The target is a DUF4124 domain-containing protein from Betaproteobacteria.

Target sequence: MSVFRKCLLLNMLLVVTLSNAEPASWYKWRSKLNAHVTCSQTSPGEGWEQLAQAYLDARCERPKPH

Starting antibody Fv, with VH and VL each numbered sequentially: VH: EVQLVESGGGLVQPGGSLRLSCAASGFTDNFPVMHWVRQAPGKGLEWVAAILASDGKAYYADSVKGRFTISADTSKNTAYLQMNSLRAEDTAVYYCSRVISLFREEVWGQGTLVTVSS VL: DIQMTQSPSSLSASVGDRVTITCRASQDIEEFLAWYQQKPGKAPKLLIYSASSRASGVPSRFSGSRSGTDFTLTISSLQPEDFATYYCQQDLRPPFTFGQGTKVEIK

Folding the sequences together gives this model.
């Protein structure tokens, strides 16, 4: 197998994986300890649970289509 | 009418133990979470512990970790604070509290006094 | 742990005065700060949650605001029933630490 075939295969795989990448989603999070709700891409800390709906924006106002 | 009632406070020697109770009544939801907050005489408020009754996950202030254990009996709508290896600085009024609605309403008990003294 | 630095520790004011109490968090807590009022021999009473939202039944003269990690409780026109001690608390994550308190006294 030639070096060119290996390089072409690696490039096609890289292009496919990059073209399918999506921005990280925003979620509402709810504190189990005091019922607060916030919008975040990551956990606000201990005691918070992620709610299921994904959002496109940092205010959790634009639901991500599913 | 929703209420929280603390009990079990009293006088105890250093190194001793006490168990506080917080009985909840009049709530329409399950018993999801309870907090303990204390206040030494003439001093400020200090958060002590919380328990999430659904899975028994407990959280503690550093000042009490390893000595105090919070627990809950959901069948009795009661939370407990087991206090071991008590010290003079644990002398305080102990309150229990919880959030009761989506509108961020809080209910507090009247407090129970714990005195740790020789 | 998140430290809450509250100031002043006490103040004297007259009925009708505008009173301002501040609280600083040692790290970002978003809007998750509460203000409590406590009178001698009583349990604390929630005044403000989420930095600026008044709890049910709290008079409109009480307001809260946030600038980064700095939080302010304002009483626009002090009333006789407002002489009490006030506490801030961060409630983002445990341990849910309180500030040291501010005693508001009659001048």
């Amino acid at each position: 197998m030639s070096v060119f075939r290996k390089c072409l295969l690696l490039n096609m795989l890289l292009v496919v994986t990059l073209s399918n990448a999506e921005p990280a989603s925003w979620y509402k999070w709810r504190s189990k300890l005091n019922a607060h709700v916030t919008c975040s891409q990551t956990s606000p800390g201990e005691g918070w649970e992620q709610l299921a709906q994904a959002y496109l924006d940092a205010r959790c106002e634009r639901p991500k289509p599913h | 009418e929703v209420q929280l009632v603390e009990s079990g406070g009293g006088l105890v020697q250093p190194g001793g133990s006490l168990r506080l109770s917080c009985a909840a009544s009049g709530f329409t939801d399950n018993f999801p979470v309870m907090h303990w907050v204390r206040q030494a005489p003439g001093k400020g408020l200090e958060w002590v512990a919380a328990i999430l009754a659904s899975d028994g996950k407990a959280y503690y202030a550093d000042s009490v970790k390893g000595r105090f254990t919070i627990s809950a009996d959901t069948s009795k709508n009661t939370a407990y604070l087991q206090m071991n290896s008590l010290r003079a600085e644990d002398t305080a009024v102990y309150y229990c509290s919880r959030v009761i609605s989506l509108f961020r309403e809080e209910v507090w008990g009247q407090g129970t006094l714990v005195t740790v003294s020789s | 742990d998140i430290q809450m630095t509250q100031s002043p520790s006490s103040l004297s004011a007259s009925v009708g005065d505008r009173v301002t109490i501040t609280c600083r968090a040692s790290q970002d807590i978003e809007e998750f700060l509460a203000w409590y009022q406590q009178k001698p021999g009583k349990a604390p009473k929630l005044l403000i949650y989420s930095a600026s939202s008044r709890a049910s039944g709290v008079p409109s003269r009480f307001s809260g605001s946030r600038s980064g990690t700095d939080f302010t409780l304002t009483i626009s026109s002090l009333q006789p029933e407002d002489f009490a001690t006030y506490y801030c608390q961060q409630d983002l994550r445990p341990p849910f630490t309180f500030g040291q308190g501010t005693k508001v006294e009659i001048k």

All structures and binding effects described here are computed rather than measured.

The swap L92F in VL is expected to raise affinity for the target. In CDR-L3, Leu92 rests against target Trp48 and forms a backbone hydrogen bond with it. Phe92 keeps both interactions and also reaches target Pro44, suggesting that the larger ring covers this nonpolar patch better. VL Arg93 gains a hydrogen bond to the Pro44 backbone, and VL Glu30 now packs against target Thr38. This variant becomes the current lead.

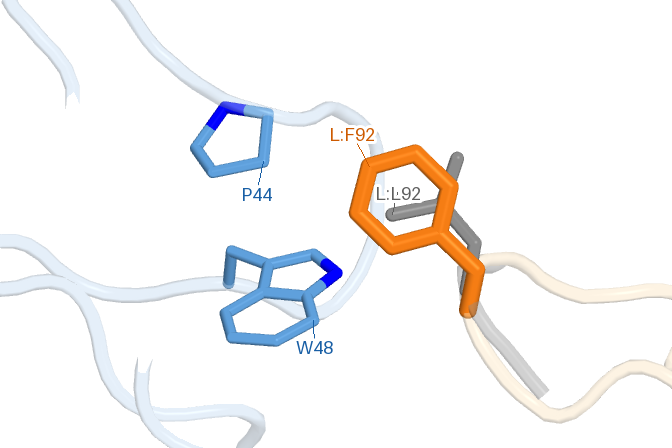
VL L92F is shown with the old side chain in gray, the new one in orange, and target Pro44 and Trp48 in blue. Here and below, any dashes link polar atoms that lie close in one sampled model; the discussion ignores those that don't recur across predictions.

If D91R is engineered into VL, the antibody is predicted to be a far looser partner. Asp91 in CDR-L3 lies against target His36 and hydrogen-bonds to it, whereas Arg91 retains only the backbone hydrogen bond to target Asn34. VH Phe103 picks up contact with His36, but a long, positive side chain probably fits poorly at VL position 91. The swap is discarded.

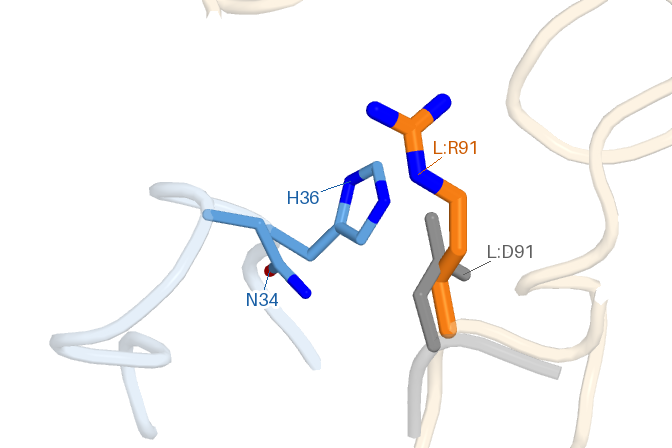
VL D91R is shown beside target Asn34 and His36.

Variant VH Y59R is predicted to be strongly affinity-lowering. Tyr59 in CDR-H2 lies across target Leu33, Glu46 and Gly47, and with arginine there the complex cannot be placed reliably. Although arginine could in principle pair with Glu46, this surface seems better served by a broad, uncharged ring. The current lead keeps Tyr59.

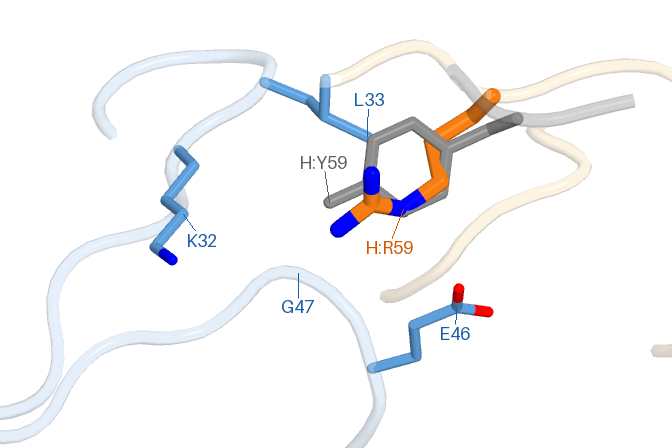
VH Y59R is shown with target Lys32, Leu33, Glu46 and Gly47.

For the variant combining VH P32N and K57S, the computed result is a gain in binding over the current lead. Neither proline nor asparagine at position 32 of CDR-H1 makes a lasting target contact. In CDR-H2, Lys57 also lacks one, but Ser57 hydrogen-bonds to target Lys32. That bond and the removal of a positive charge near the target lysine may help, although neither swap is tested alone. Both are carried forward.

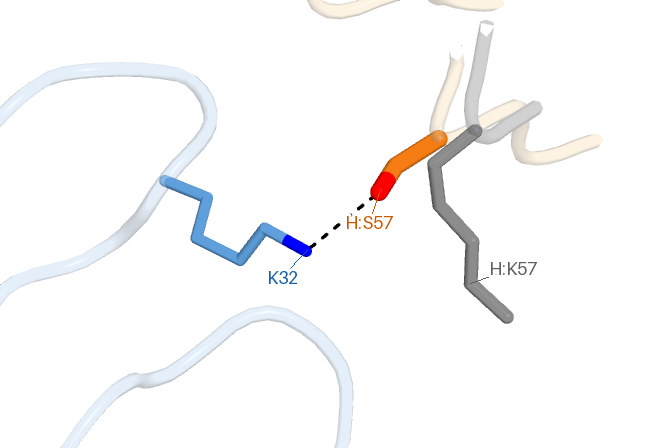
VH K57S is shown beside target Lys32.

Together, VL F32S and P94Y make predicted binding much weaker. In the current lead, Phe32 of CDR-L1 contacts target His36, Thr38 and Trp48, while Pro94 of CDR-L3 meets target Leu33. The variant has no dependable binding arrangement. Loss of the phenyl ring, crowding by the new tyrosine, or both could be responsible, and neither swap is kept.

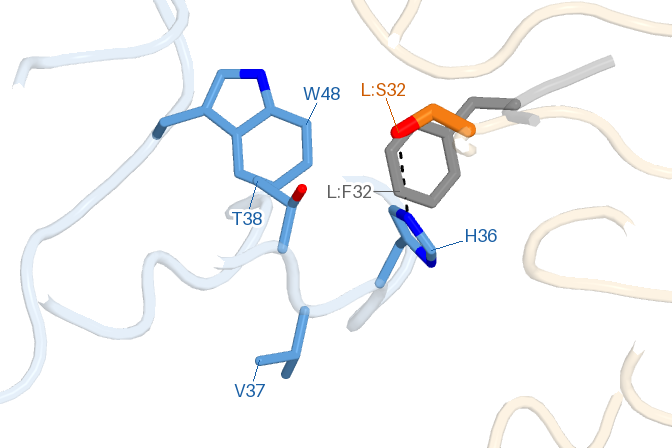
VL F32S is shown with target His36, Val37, Thr38 and Trp48.

With the current lead as the baseline, VH D55E keeps predicted affinity about level. Asp55 in CDR-H2 forms a salt bridge with target Lys32. Glu55 preserves it and adds packing against the lysine, while VL Arg93 loses contact with target Gly45. The negative charge appears to matter more than side-chain length, and Asp55 stays.

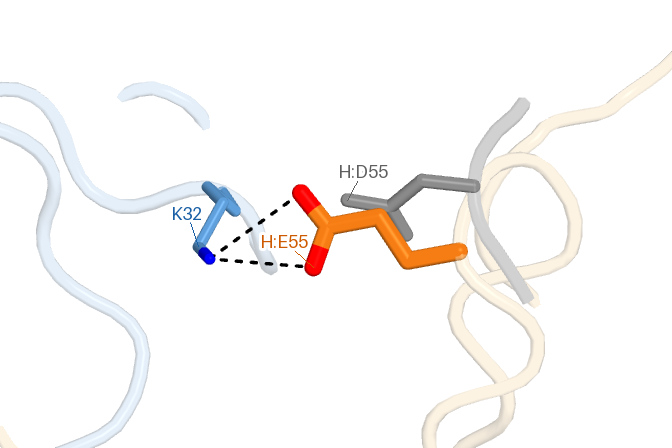
VH D55E is shown next to target Lys32.

The pair F31K and L102T in VH is expected to leave affinity essentially intact. Phe31 in CDR-H1 rests on target Asn34 and Ala35, whereas Lys31 sits near the like charge of target Arg30. Position 102 in CDR-H3 has no persistent contact in either form. VH Arg104 loses its hydrogen bond to target His36, and VL Glu30 and Arg93 lose packing on target Thr38 and Gly45, respectively. VH Phe103 takes up contact with Asn34 and Ala35, which may compensate. The current lead is unchanged.

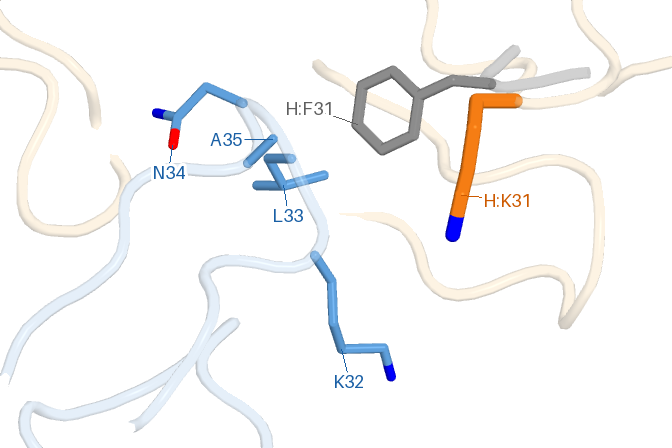
VH F31K is shown with target Lys32, Leu33, Asn34 and Ala35.

If VH V33S is introduced with VL F92P and F96W, the antibody is modelled as a much looser partner. VH Val33 and VL Phe96 both contact target Leu33 in the current lead, and VL Phe92 covers target Pro44 and Trp48. No trustworthy placement emerges for the variant. Serine removes nonpolar surface, tryptophan adds bulk and proline constrains the backbone, so any of them might disturb the fit. All are dropped.

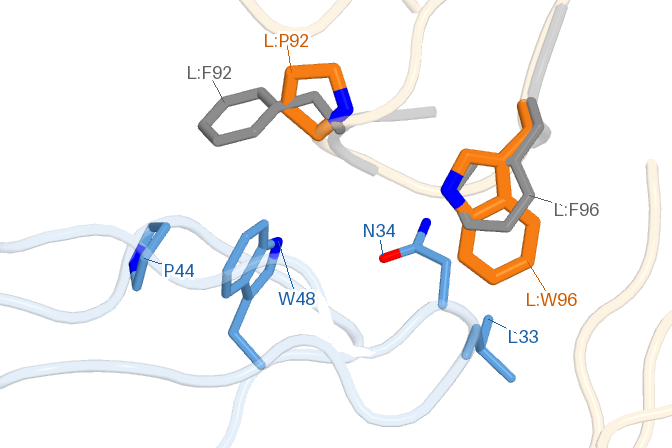
VL F92P and F96W are superimposed on the earlier design's pose, with target Leu33, Asn34, Pro44 and Trp48.

The variant carrying VH S57K, VH R104Q and VL F92L is predicted to be affinity-lowering. VH Lys57 only grazes target Glu46, and target Lys32 loses both the serine hydrogen bond and its salt bridge with VH Asp55. Gln104 in CDR-H3 gives up the arginine's hydrogen bond to target His36, and VL Leu92 holds target Trp48 without reaching Pro44. The result is consistent with undoing earlier gains, though the shares cannot be separated. The current lead stands.

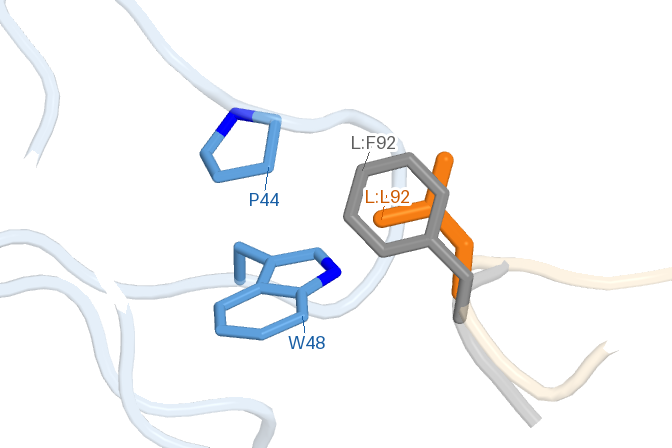
VL F92L is shown beside target Pro44 and Trp48.

When VL D91N, R93V and P94V are examined together, the result is a gain in predicted binding. Within CDR-L3, Asn91 keeps the backbone hydrogen bond to target Asn34 but lets go of target His36. Val93 merely brushes target Pro44 and Trp48, where arginine bonds to the Pro44 backbone and touches Gly45. Val94 packs against target Glu46, whereas proline meets Leu33. VH Arg104 also loses its bond to His36, and VL Glu30 and Phe32 stop packing on target Thr38. These changes, mostly losses, do not explain the improvement. All three swaps enter the current lead.

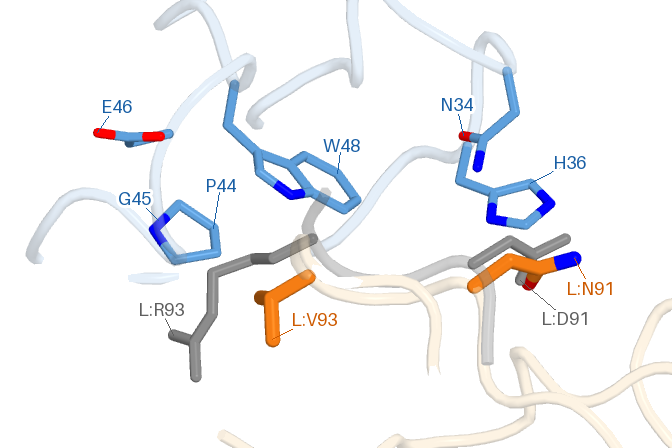
VL D91N and R93V are shown with target Asn34, His36, Pro44, Gly45, Glu46 and Trp48.

VL F96L makes modelled binding weaker. Both side chains reach target Leu33 from CDR-L3, and the variant even adds contacts, from VH His35 to Leu33 and from VH Phe31 to target Ala35. The contacts therefore do not account for the loss, although the aromatic ring may fill the space beside Leu33 more completely. Phe96 is retained.

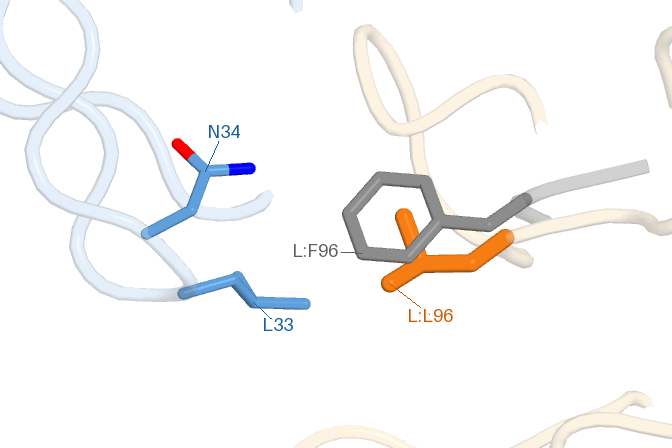
VL F96L is shown next to target Leu33 and Asn34.

Relative to the current lead, the combination of VH D55S, Y59M and F103Y lowers predicted affinity. Ser55 cannot form the salt bridge with target Lys32, and the hydrogen bond from VH Ser57 disappears as well. Met59 touches the same target residues as tyrosine, while Tyr103 in CDR-H3 keeps target Asn34 and exchanges His36 for Ala35. Releasing the target lysine is a plausible cause, but it is not isolated. The variant is set aside.

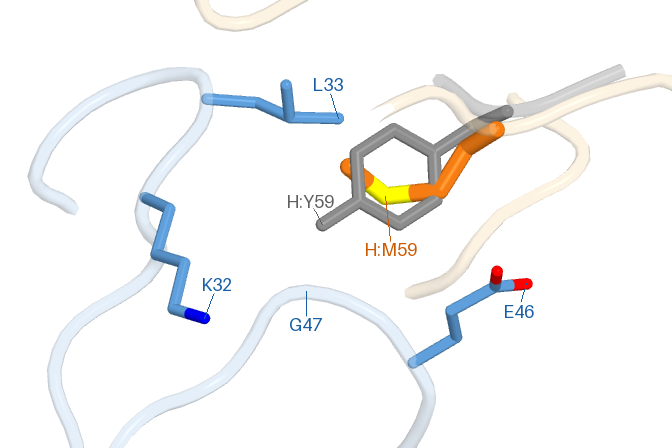
VH Y59M is shown with target Lys32, Leu33, Glu46 and Gly47.

The swaps E30I and V93R in VL are expected to lower affinity. Glu30 in CDR-L1 hydrogen-bonds to target Thr38, which the nonpolar Ile30 scarcely reaches. Arg93 recovers its bond to the backbone of target Pro44, and VL Phe32 regains packing on target Thr38 and Trp48. The cost may lie in the lost glutamate bond, the return of arginine, or both. Neither swap is adopted.

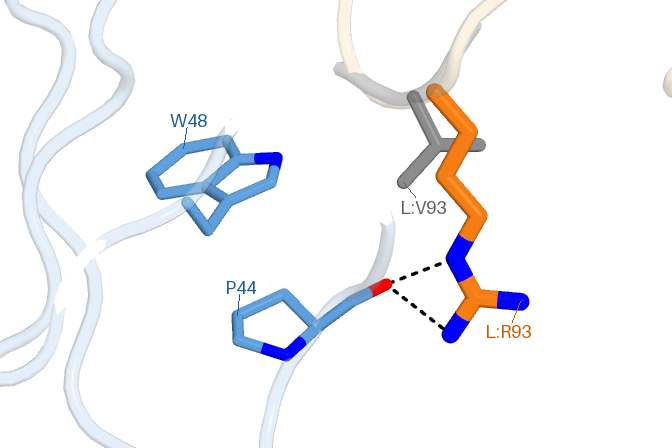
VL V93R is shown beside target Pro44 and Trp48.

If N91D is engineered into VL, the antibody is predicted to bind about as tightly as before. Asp91 restores packing and a hydrogen bond with target His36 while keeping the backbone bond to target Asn34. Those His36 contacts thus seem to bring little net benefit, which suggests that the earlier arginine suffers from its size or charge more than from losing them. The current lead keeps Asn91.

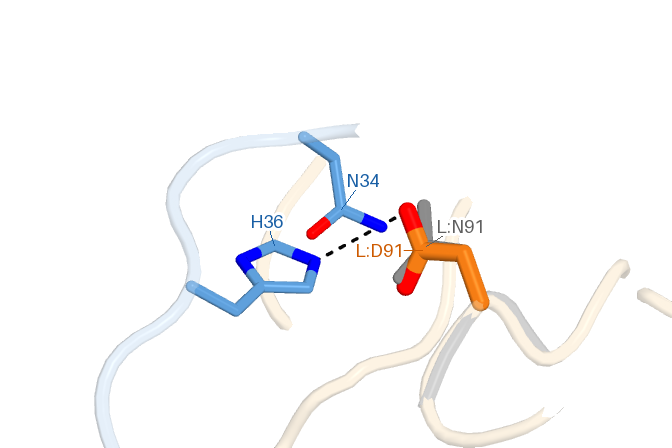
VL N91D is shown with target Asn34 and His36.

Variant VL R54L is computed to be roughly affinity-preserving. Neither arginine nor leucine at this CDR-L2 position engages the target steadily, which probably explains why removing the charge matters so little. The swap is not carried forward.

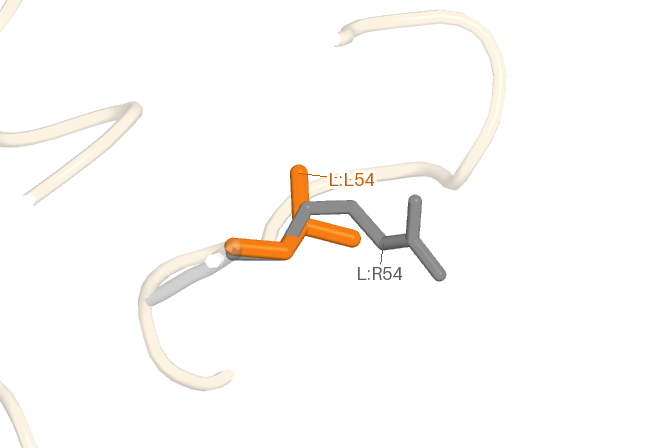
VL R54L is shown with no target residue near enough to draw.

For VL F32S, N91Y and F92Q together, the computed result is a large loss of binding relative to the current lead. Ser32 replaces ring packing on target His36 with a hydrogen bond. Tyr91 keeps the backbone bond to target Asn34 and adds packing there, while Gln92 holds target Trp48 but loses Pro44. Polar side chains may be poor substitutes for the phenylalanines, and tyrosine may be too bulky at position 91. None is kept.

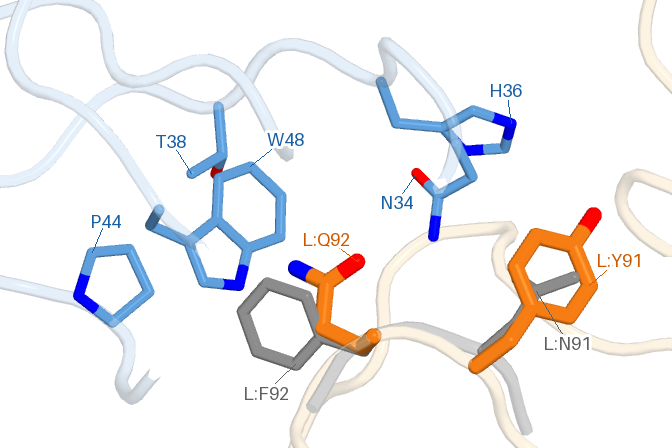
VL F92Q and N91Y are shown with target Asn34, His36, Thr38, Pro44 and Trp48.

Combining VH Y59S and F103G with VL F32Y makes predicted binding weaker. VH Ser59 hydrogen-bonds to target Glu46 but gives up the tyrosine's broad packing, and VH Gly103 has no side chain to lay against target Asn34 and His36. VL Tyr32 stays on His36 and bonds to the backbone of target Val37. VL Asn91 gains a backbone bond to His36, while VL Phe92 loses target Pro44. The new hydrogen bonds apparently do not repay the lost aromatic packing, and the current lead remains.

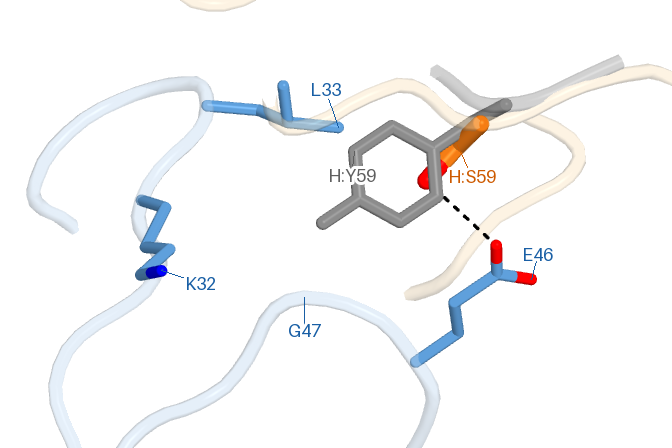
VH Y59S is shown with target Lys32, Leu33, Glu46 and Gly47.

The best design overall carries VH P32N and K57S together with VL D91N, L92F, R93V and P94V. It is predicted to bind far better than the starting antibody, and its interface is modelled with moderate confidence.

Final sequences: VH: EVQLVESGGGLVQPGGSLRLSCAASGFTDNFNVMHWVRQAPGKGLEWVAAILASDGSAYYADSVKGRFTISADTSKNTAYLQMNSLRAEDTAVYYCSRVISLFREEVWGQGTLVTVSS VL: DIQMTQSPSSLSASVGDRVTITCRASQDIEEFLAWYQQKPGKAPKLLIYSASSRASGVPSRFSGSRSGTDFTLTISSLQPEDFATYYCQQNFVVPFTFGQGTKVEIK

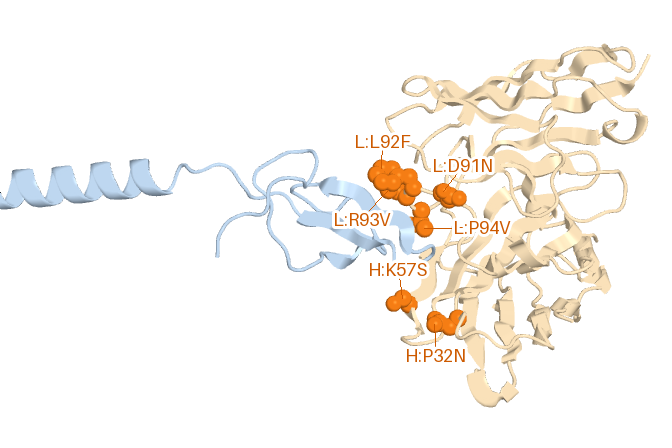
The whole final complex is shown with the target in pale blue, the binder in pale orange, and side chains that differ from the start as orange spheres.

Against this target, the predictions favor a binder that surrounds the loop residue Leu33 with nonpolar surface, supplied here by VH Val33, Ala50 and Tyr59 and by VL Phe96. Single swaps support phenylalanine over leucine both at VL 96 and at VL 92, where the ring spans target Pro44 and Trp48, and tyrosine over arginine at VH 59. Rings at VL 32 and VH 103, against target His36, also appear useful, as does the valine pair at VL 93 and 94, although that evidence comes only from combined swaps.

Among polar contacts, the predictions favor an acidic residue of either length at VH 55 and serine at VH 57 for target Lys32, with more tentative support for glutamate at VL 30 facing target Thr38. VL 91 accepts either asparagine or aspartate for its backbone bond to target Asn34. The changes to avoid are arginine at VL 91 or VH 59 and the replacement of interface rings with small or polar side chains, particularly at VH 59, VL 32 and VL 92, even where a new hydrogen bond results.